# Side-chain recognition at a helical surface of FlgB

FlgB is a rod protein of the bacterial flagellar basal body. The site considered here is largely helical, with a band of aliphatic side chains bordered by polar and charged ones.

Target sequence: MASDMQIISYLEAGIKTESARQTAIASNIANLNTPGYKRVEVKFNEVLADKIGSDKDLESGDEGIELFSPMDTQPRDDGNDVSLDNEVGEMVENSLKHKTYTRILAMKYRQIDLATNFNK

Starting binder, an 89-residue miniprotein: SDDELEDFSLEYSASYRNENGDEVGSFQLAIEIEEDGTVTVRVTLTIKISPEQAERVKELVEERIRRHVRDNLLDDIRDLNISVRIERV

Backbone model:
Amino acid sequence: MASDMQIISYLEAGIKTESARQTAIASNIANLNTPGYKRVEVKFNEVLADKIGSDKDLESGDEGIELFSPMDTQPRDDGNDVSLDNEVGEMVENSLKHKTYTRILAMKYRQIDLATNFNK
Amino acid sequence: SDDELEDFSLEYSASYRNENGDEVGSFQLAIEIEEDGTVTVRVTLTIKISPEQAERVKELVEERIRRHVRDNLLDDIRDLNISVRIERV
């Protein structure tokens, strides 16, 4: 079973990842009507996951987060490949995940604080 | 509990601008969770799209919200109200 410090580390990485994802989604929506625009997505060490595999690269979630253009949606006639329904759905999920992780993290810190202060 | 009541209201909004600084759209999200287990999710998207695309976006966003809430938030949801509004400009 994961320790509280392991859970906190996971939640902090998730918050950083969803914050970066929020920026990527905002850029895609801001460019919904920009001819030739290619949507951007966020991944963490995905290139390394296809190889010999290395989880050693980064201790910080910011440095392990990459922006890329997946080219996985059908472009429109102007070459723009943003699918608005996909981006809005991603934004709702991103907002929910970010707030959920932030709430759970706050609860975990509160639990640790109570344990160190001899709660009732 | 007080912590659950403080989490029952979430508001997020953003405006989107192109490279020329022109506003091309806006997004508003509100989530309310009531003590009786009623969850309300409201999404308003103001953006330039066709009426046909607006209909598709509304349906897909509602489905994504429902899936996310079912999978991640609460097993004890008594009622889930989803409102997605596309304001075309």
């Amino acid at each position: 079973m994961a320790s509280d410090m392991q859970i906190i580390s996971y939640l902090e990485a998730g918050i950083k990842t969803e914050s970066a994802r929020q920026t990527a989604i905002a850029s895609n929506i801001a460019n919904l009507n920009t001819p030739g625009y290619k949507r951007v997505e966020v991944k963490f060490n995905e290139v390394l996951a296809d190889k010999i595999g290395s989880d050693k690269d980064l201790e910080s979630g910011d440095e392990g987060i990459e922006l890329f253009s997946p080219m996985d949606t059908q472009p429109r006639d102007d070459g723009n490949d943003v699918s608005l329904d996909n981006e809005v759905g991603e934004m709702v999920e991103n907002s929910l995940k970010h707030k959920t992780y932030t709430r759970i993290l706050a609860m975990k810190y509160r639990q640790i604080d109570l344990a160190t202060n001899f709660n009732k | 509990s007080d912590d659950e009541l403080e989490d029952f209201s979430l508001e997020y909004s953003a405006s989107y601008r192109n490279e020329n600084g022109d506003e091309v759209g806006s997004f508003q999200l509100a989530i309310e969770i009531e003590e009786d287990g009623t969850v309300t999710v409201r999404v308003t998207l103001t953006i330039k799209i066709s009426p046909e695309q607006a209909e598709r976006v509304k349906e897909l966003v509602e489905e994504r919200i429902r899936r996310h809430v079912r999978d991640n938030l609460l097993d004890d949801i008594r009622d889930l109200n989803i409102s997605v509004r596309i304001e075309r400009v």

The binder presents strands and a helix to the target's Gln22 to Ala30 segment and to a helix running through Leu84, Val88, Met91, Val92 and Leu96. All structures and binding outcomes here are computed estimates, and none has been measured. Each step alters the incumbent, the best design so far. Changed residues always belong to the binder.

## 1. Glu4 to Asp

Changing Glu4 to Asp leaves predicted binding about the same. The loop glutamate only brushes the target's Arg103, and the shorter aspartate holds no steady contact, so this peripheral pairing seems to matter little. The starting design remains the incumbent.

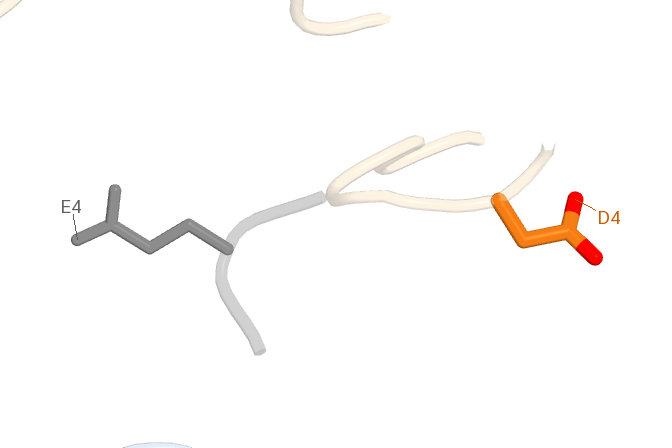
Glu4 to Asp, with the old binder laid onto the new pose; close-ups show old side chains in gray, new ones in orange and target residues in blue, though none is near enough here. These views use one predicted model apiece and draw its polar contacts as dashes; the text counts only contacts that most of the models share.

## 2. Asp7 to Glu and Arg64 to Met

With Asp7 to Glu and Arg64 to Met, the score is essentially level, and neither change is kept. Asp7 grazes the target's Arg103. On the binder's helix, Arg64 hydrogen-bonds to the target's Asn86, lies against Gly89 and forms salt bridges with Glu90 and Glu93. Methionine cannot pair with those acids, but the variant has no reliable pose, so the tie is weak evidence that arginine is dispensable.

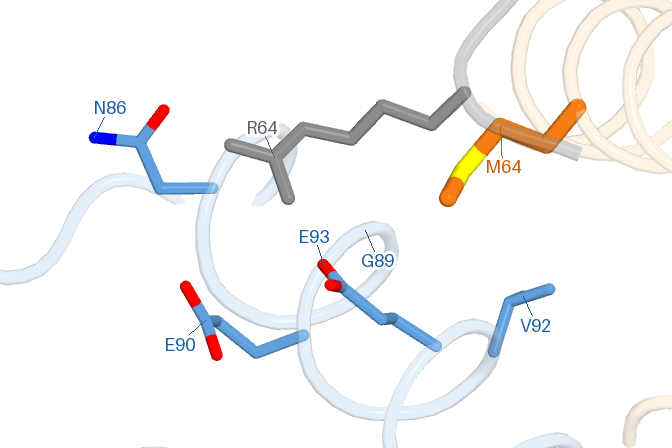
Arg64 to Met beside the target's Asn86, Gly89, Glu90 and Glu93.

## 3. Tyr16 to Trp and Val43 to Phe

Tyr16 to Trp with Val43 to Phe brings neither a predicted gain nor a loss. Tryptophan, on the first strand, retains tyrosine's contacts with the target's Ala26, Ile29 and Met91 but gives up Ala30. On the third strand, phenylalanine rests on the target's Met91 and Val92, where valine only skims Val92. The pose shifts, and new contacts elsewhere may be offset as binder Val57 leaves the target's Leu84. The incumbent stays.

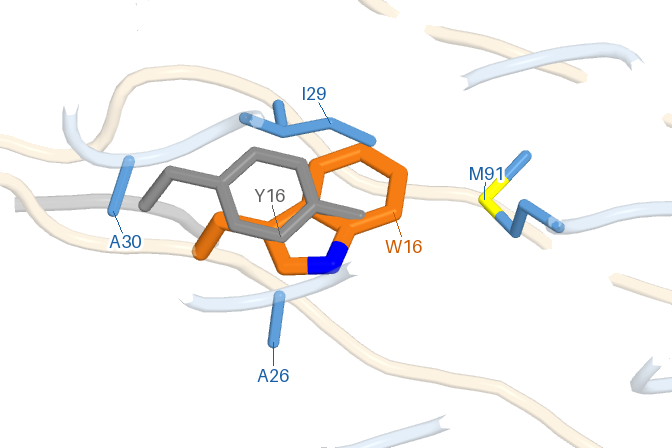
Tyr16 to Trp among the target's Ala26, Ile29, Ala30 and Met91.

## 4. Leu10 to Gln

The Leu10 to Gln variant is predicted to bind about as well as the incumbent and is not retained. Both side chains lie along the target's Lys99, and binder Val43 now meets the target's Val92. A lysine offers a hydrocarbon stem and a charged tip, which may explain why it accepts either neighbor.

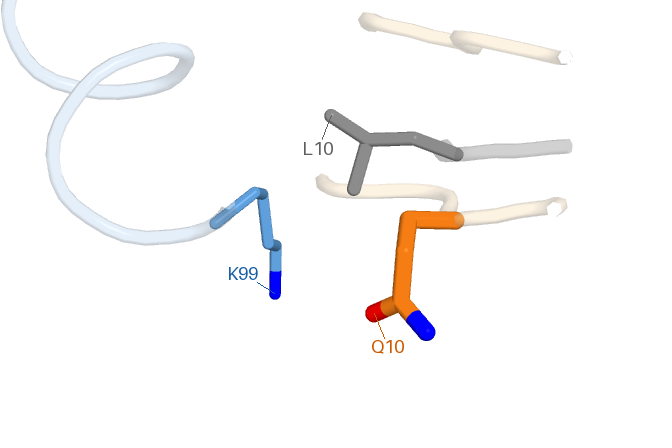
Leu10 to Gln next to the target's Lys99.

## 5. Leu10 to Thr and Val57 to Leu

Together, Leu10 to Thr and Val57 to Leu produce a large predicted gain, and both are carried forward. Threonine preserves the contact with the target's Lys99. On the helix, valine reaches only the target's Leu84, whereas the longer leucine also covers Asp85 and Val88.

The pose shifts: binder Glu11 makes a backbone hydrogen bond to the target's Lys99, binder Leu29 settles against Leu96, and binder His68 hydrogen-bonds to Thr100. Better seating of the whole interface is a plausible cause, though neither change can be credited alone.

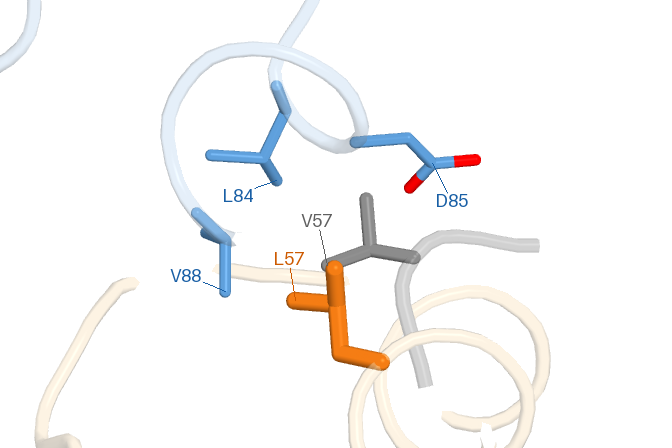
Val57 to Leu facing the target's Leu84, Asp85 and Val88.

## 6. Ile65 to Thr

Ile65 to Thr gives a poorer predicted binder and is set aside. Both residues sit lightly against the target's Val92 and Leu96, but threonine brings a hydroxyl to a nonpolar patch that probably cannot satisfy it. Binder Glu11 also loses its backbone hydrogen bond to the target's Lys99.

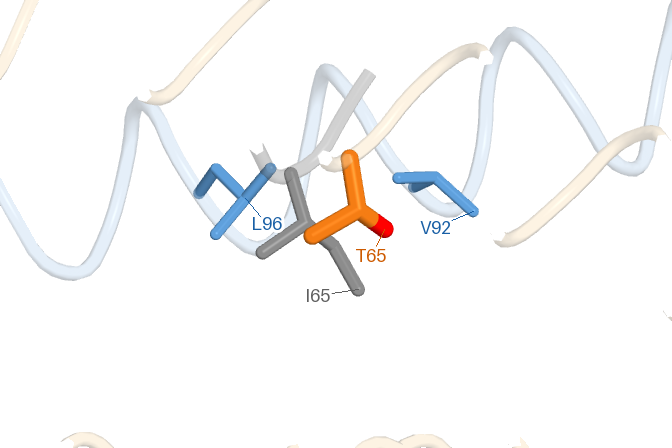
Ile65 to Thr near the target's Val92 and Leu96.

## 7. Phe27 to Leu

After Phe27 to Leu, the design is predicted to bind more weakly, so phenylalanine stays. From the second strand, its ring spans the target's Met91, Val92 and Ser95; leucine misses Ser95. Binder Tyr12 and Tyr16 also trade contacts, slipping off the target's Gln22 and Ile29 respectively. The broad ring may help position its neighbors.

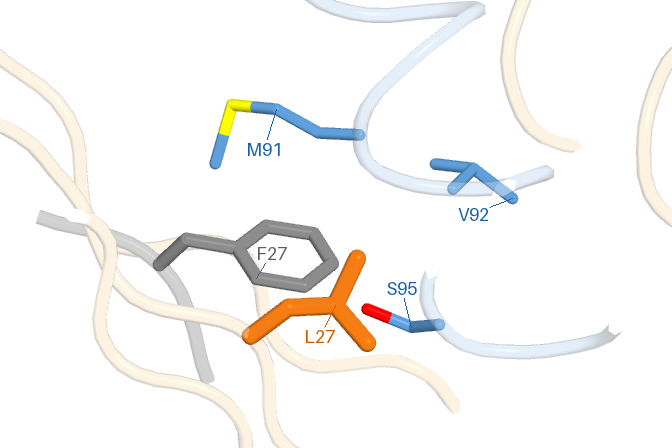
Phe27 to Leu over the target's Met91, Val92 and Ser95.

## 8. Tyr12 to Phe

Tyr12 to Phe is inferior by the score and is dropped. On the first strand, tyrosine touches the target's Gln22, Ser95 and Lys99, while phenylalanine retains only Gln22. The two differ by just a hydroxyl, suggesting that its reach and polarity suit these polar neighbors.

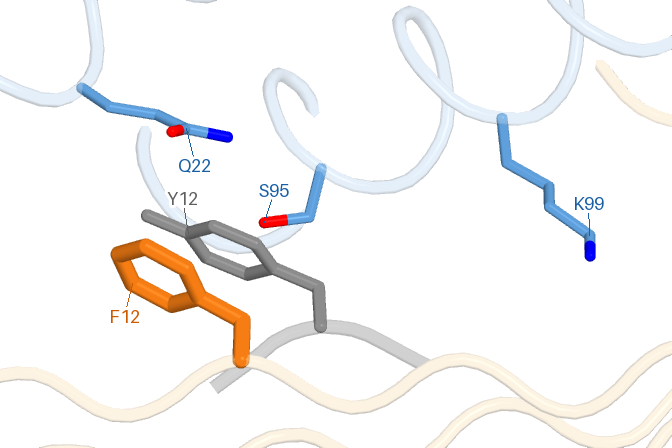
Tyr12 to Phe with the target's Gln22, Ser95 and Lys99.

## 9. Tyr12 to Pro and Val61 to Asn

A large predicted loss follows Tyr12 to Pro with Val61 to Asn, leaving the incumbent in place. The variant cannot be positioned with confidence. Proline removes the ring that meets the target's Gln22, Ser95 and Lys99, and lacks the backbone NH used in strand pairing. Asparagine puts a polar amide where valine meets the target's Val92. Either could be responsible.

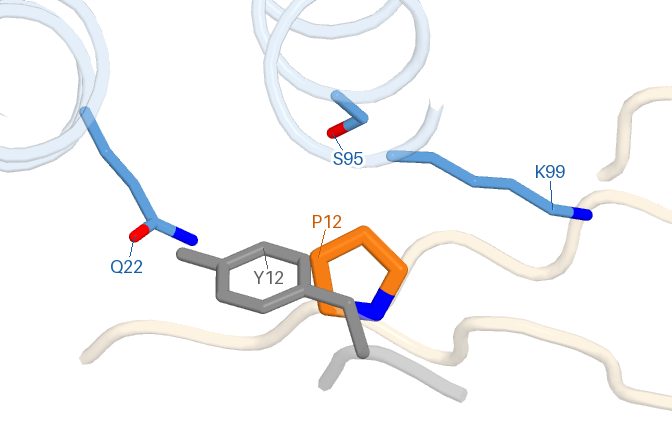
Tyr12 to Pro near the target's Gln22, Ser95 and Lys99.

## 10. Tyr16 to Ile

Changing Tyr16 to Ile is predicted to make binding worse, and tyrosine is retained. Its ring bridges the target's Ala26 and Ile29 on one helix and Met91 on the other. Isoleucine reaches just Ile29 and Ala30. Hydrophobicity without an aromatic ring's span appears insufficient.

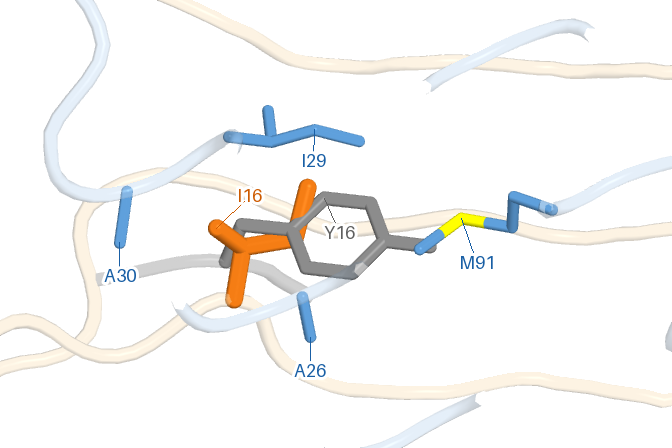
Tyr16 to Ile beside the target's Ala26, Ile29, Ala30 and Met91.

## 11. Phe27 to Ser

Phe27 to Ser makes a far poorer predicted binder and is discarded. No dependable pose emerges, but a small polar residue would presumably uncover much of the surface the ring occupies on the target's Met91, Val92 and Ser95. With leucine's milder loss, this suggests a need for nonpolar bulk.

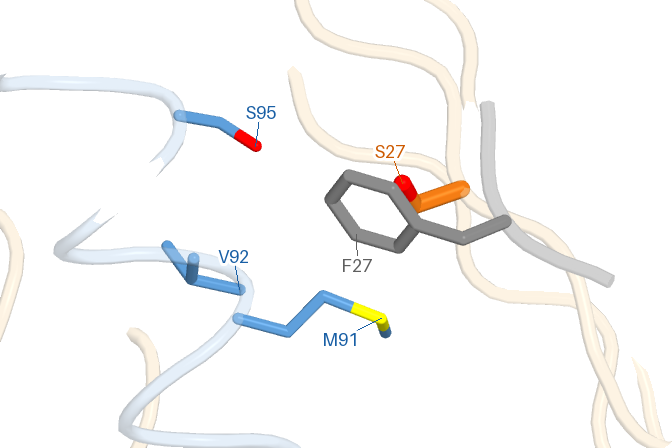
Phe27 to Ser opposite the target's Met91, Val92 and Ser95.

## 12. Ile65 to Val and His68 to Leu

With Ile65 to Val and His68 to Leu, the design is predicted to bind much more weakly, and neither is kept. Valine rests on the target's Val92 but no longer skims Leu96. Leucine turns to Val92 and Glu93, abandoning histidine's contacts with Leu96 and Lys97 and its hydrogen bond to Thr100. Binder Arg56 and Arg64 also lose salt bridges to the target's Asp85 and Glu93, respectively. These polar losses may explain the decline, but the two changes cannot be separated.

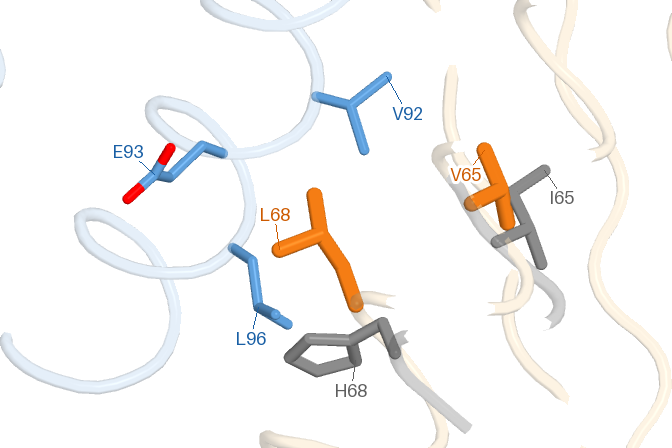
His68 to Leu and Ile65 to Val near the target's Val92, Glu93 and Leu96, with the old binder laid onto the new pose.

## 13. Tyr16 to Arg

Tyr16 to Arg is far inferior by the score and goes no further. Its pose is too uncertain to interpret. Arginine has length, but its charge is probably ill suited to the nonpolar patch that tyrosine covers, formed by the target's Ala26, Ile29 and Met91.

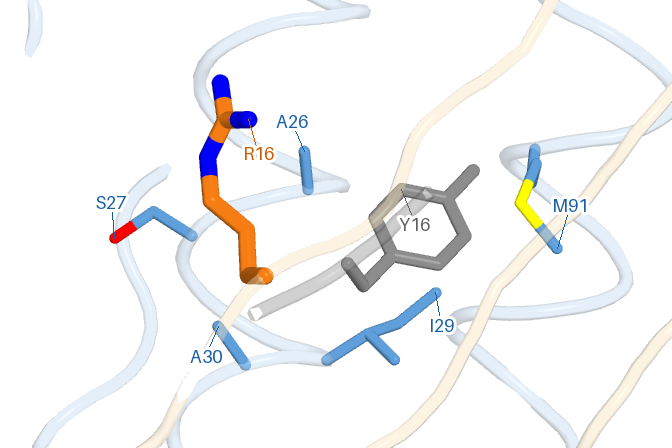
Tyr16 to Arg near the target's Ala26, Ile29 and Met91.

## 14. Ile65 to Trp

The Ile65 to Trp variant is predicted to bind much worse, so isoleucine remains. Its light contact with the target's Val92 and Leu96 evidently need not mean spare room. Tryptophan may crowd this spot, although no trustworthy pose is available to show it.

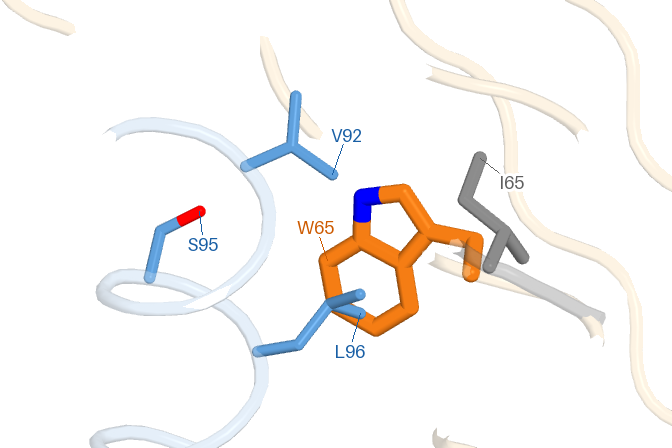
Ile65 to Trp by the target's Val92, Ser95 and Leu96, with the variant laid onto the earlier design's pose.

## 15. Leu60 to Ile

With Leu60 to Ile, the design is predicted to bind more tightly and becomes the incumbent. Leucine only grazes the target's Asp85, Val88 and Gly89, while isoleucine sits firmly against Asp85. One turn along the helix, binder Arg64 gains a salt bridge to the target's Glu90 and contact with Val92, though binder Leu29 leaves Ser95. Moving the side chain's branch point may let the helix settle more closely.

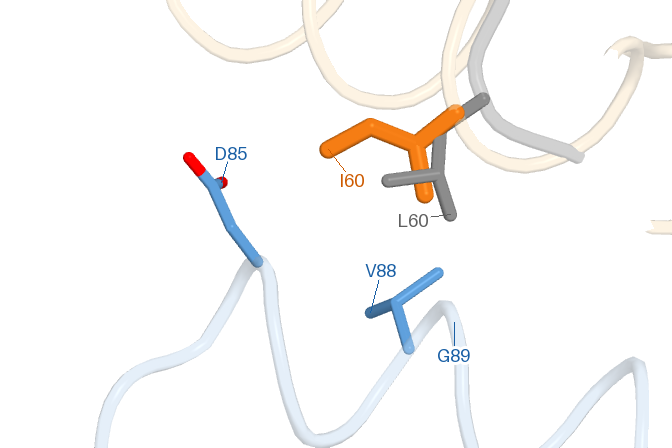
Leu60 to Ile alongside the target's Asp85, Val88 and Gly89.

## 16. Val24 to Thr and Leu29 to Gln

Val24 to Thr and Leu29 to Gln, both on the second strand, cause a large predicted loss and are not adopted. Threonine loosens valine's contact with the target's Ala30. Glutamine trades leucine's contact with the target's Leu96 for a hydrogen bond to Ser95. That bond seems poor compensation for weaker hydrophobic packing, though each change's share is unknown.

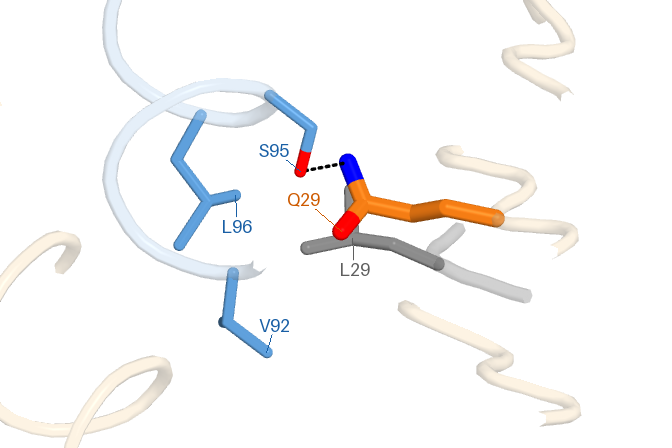
Leu29 to Gln near the target's Val92, Ser95 and Leu96.

## 17. Val61 to Ala

Val61 to Ala is superior by the score and enters the incumbent. Alanine itself makes only slight contact with the target's Val92, which valine meets directly. However, binder Ile65 now bears on Val92, and binder Leu29 regains the target's Ser95. Removing bulk may allow the surrounding side chains to close in.

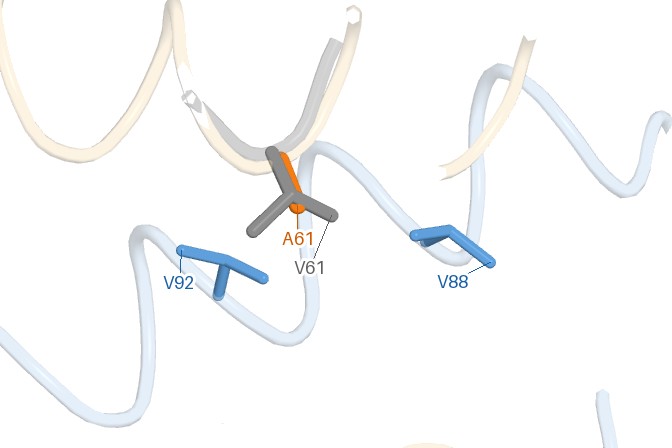
Val61 to Ala facing the target's Val88 and Val92.

## 18. His68 to Tyr

His68 to Tyr makes no appreciable difference to predicted binding, and histidine stays. Tyrosine reproduces the contacts with the target's Leu96 and Lys97 and the hydrogen bond to Thr100, although packing thins elsewhere, at Ala30, Val88 and Val92. Either polar aromatic ring seems able to serve.

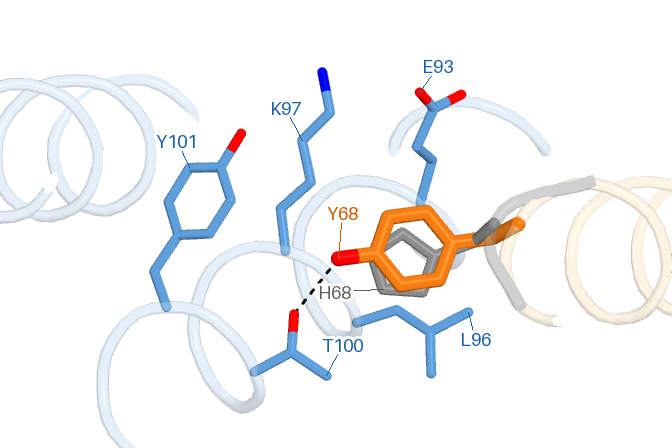
His68 to Tyr beside the target's Leu96, Lys97 and Thr100.

## 19. Leu29 to Gln and His68 to Tyr

Combining Leu29 to Gln with His68 to Tyr yields a poorer predicted binder, and the incumbent stands. Glutamine hydrogen-bonds to the target's Ser95 but forfeits leucine's packing against Ser95 and Leu96. Tyrosine keeps Leu96 and Lys97 but lacks the bond to Thr100, and binder Glu11 loses its backbone bond to Lys99. Since Tyr68 alone is neutral, Gln29 is the likelier cause, by itself or in combination.

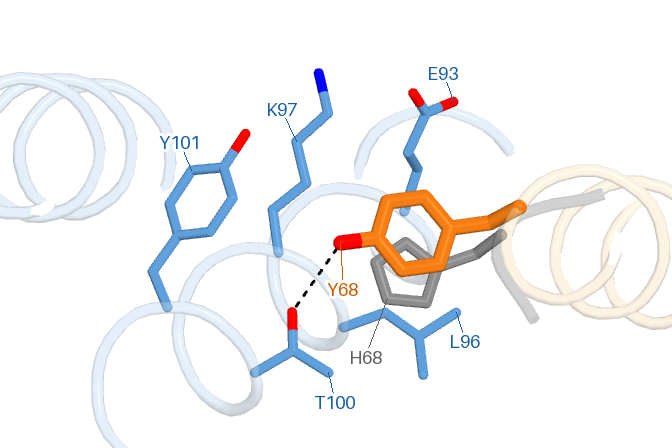
His68 to Tyr with the target's Leu96, Lys97 and Thr100.

## The resulting design

The best design comes from step 17 and carries Leu10 to Thr, Val57 to Leu, Leu60 to Ile and Val61 to Ala. It is predicted to bind far better than the starting design, with a confidently modelled interface.

Final sequence: SDDELEDFSTEYSASYRNENGDEVGSFQLAIEIEEDGTVTVRVTLTIKISPEQAERLKEIAEERIRRHVRDNLLDDIRDLNISVRIERV

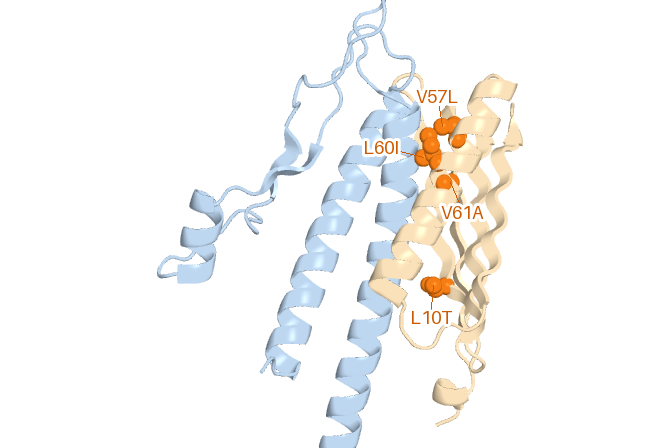
The final complex, with the target in pale blue, the binder in pale orange and side chains that differ from the start as orange spheres.

## What FlgB asks of a binder

On the binder's strands, the predictions favor broad rings: Tyr16 across the target's Ala26, Ile29 and Met91, Phe27 over Met91, Val92 and Ser95, and Tyr12, with its hydroxyl, by Gln22. Binder position 29 appears to need a hydrophobic residue against the target's Leu96.

On the binder's helix, they favor fit over bulk: Ile60 at the target's Asp85, a small Ala61 opposite Val92, and Ile65 against Val92 and Leu96. Binder Leu57 covers the target's Leu84 and Val88, though its predicted gain is shared with Thr10. Along the polar border, binder Arg56 and Arg64 pair with the target's Asp85, Glu90 and Glu93, although their separate worth is untested. Histidine or tyrosine at binder position 68 can bond to the target's Thr100.

The predictions disfavor shrinking the aromatic residues, placing polar or charged groups against the hydrophobic band, and putting a large ring at binder position 65.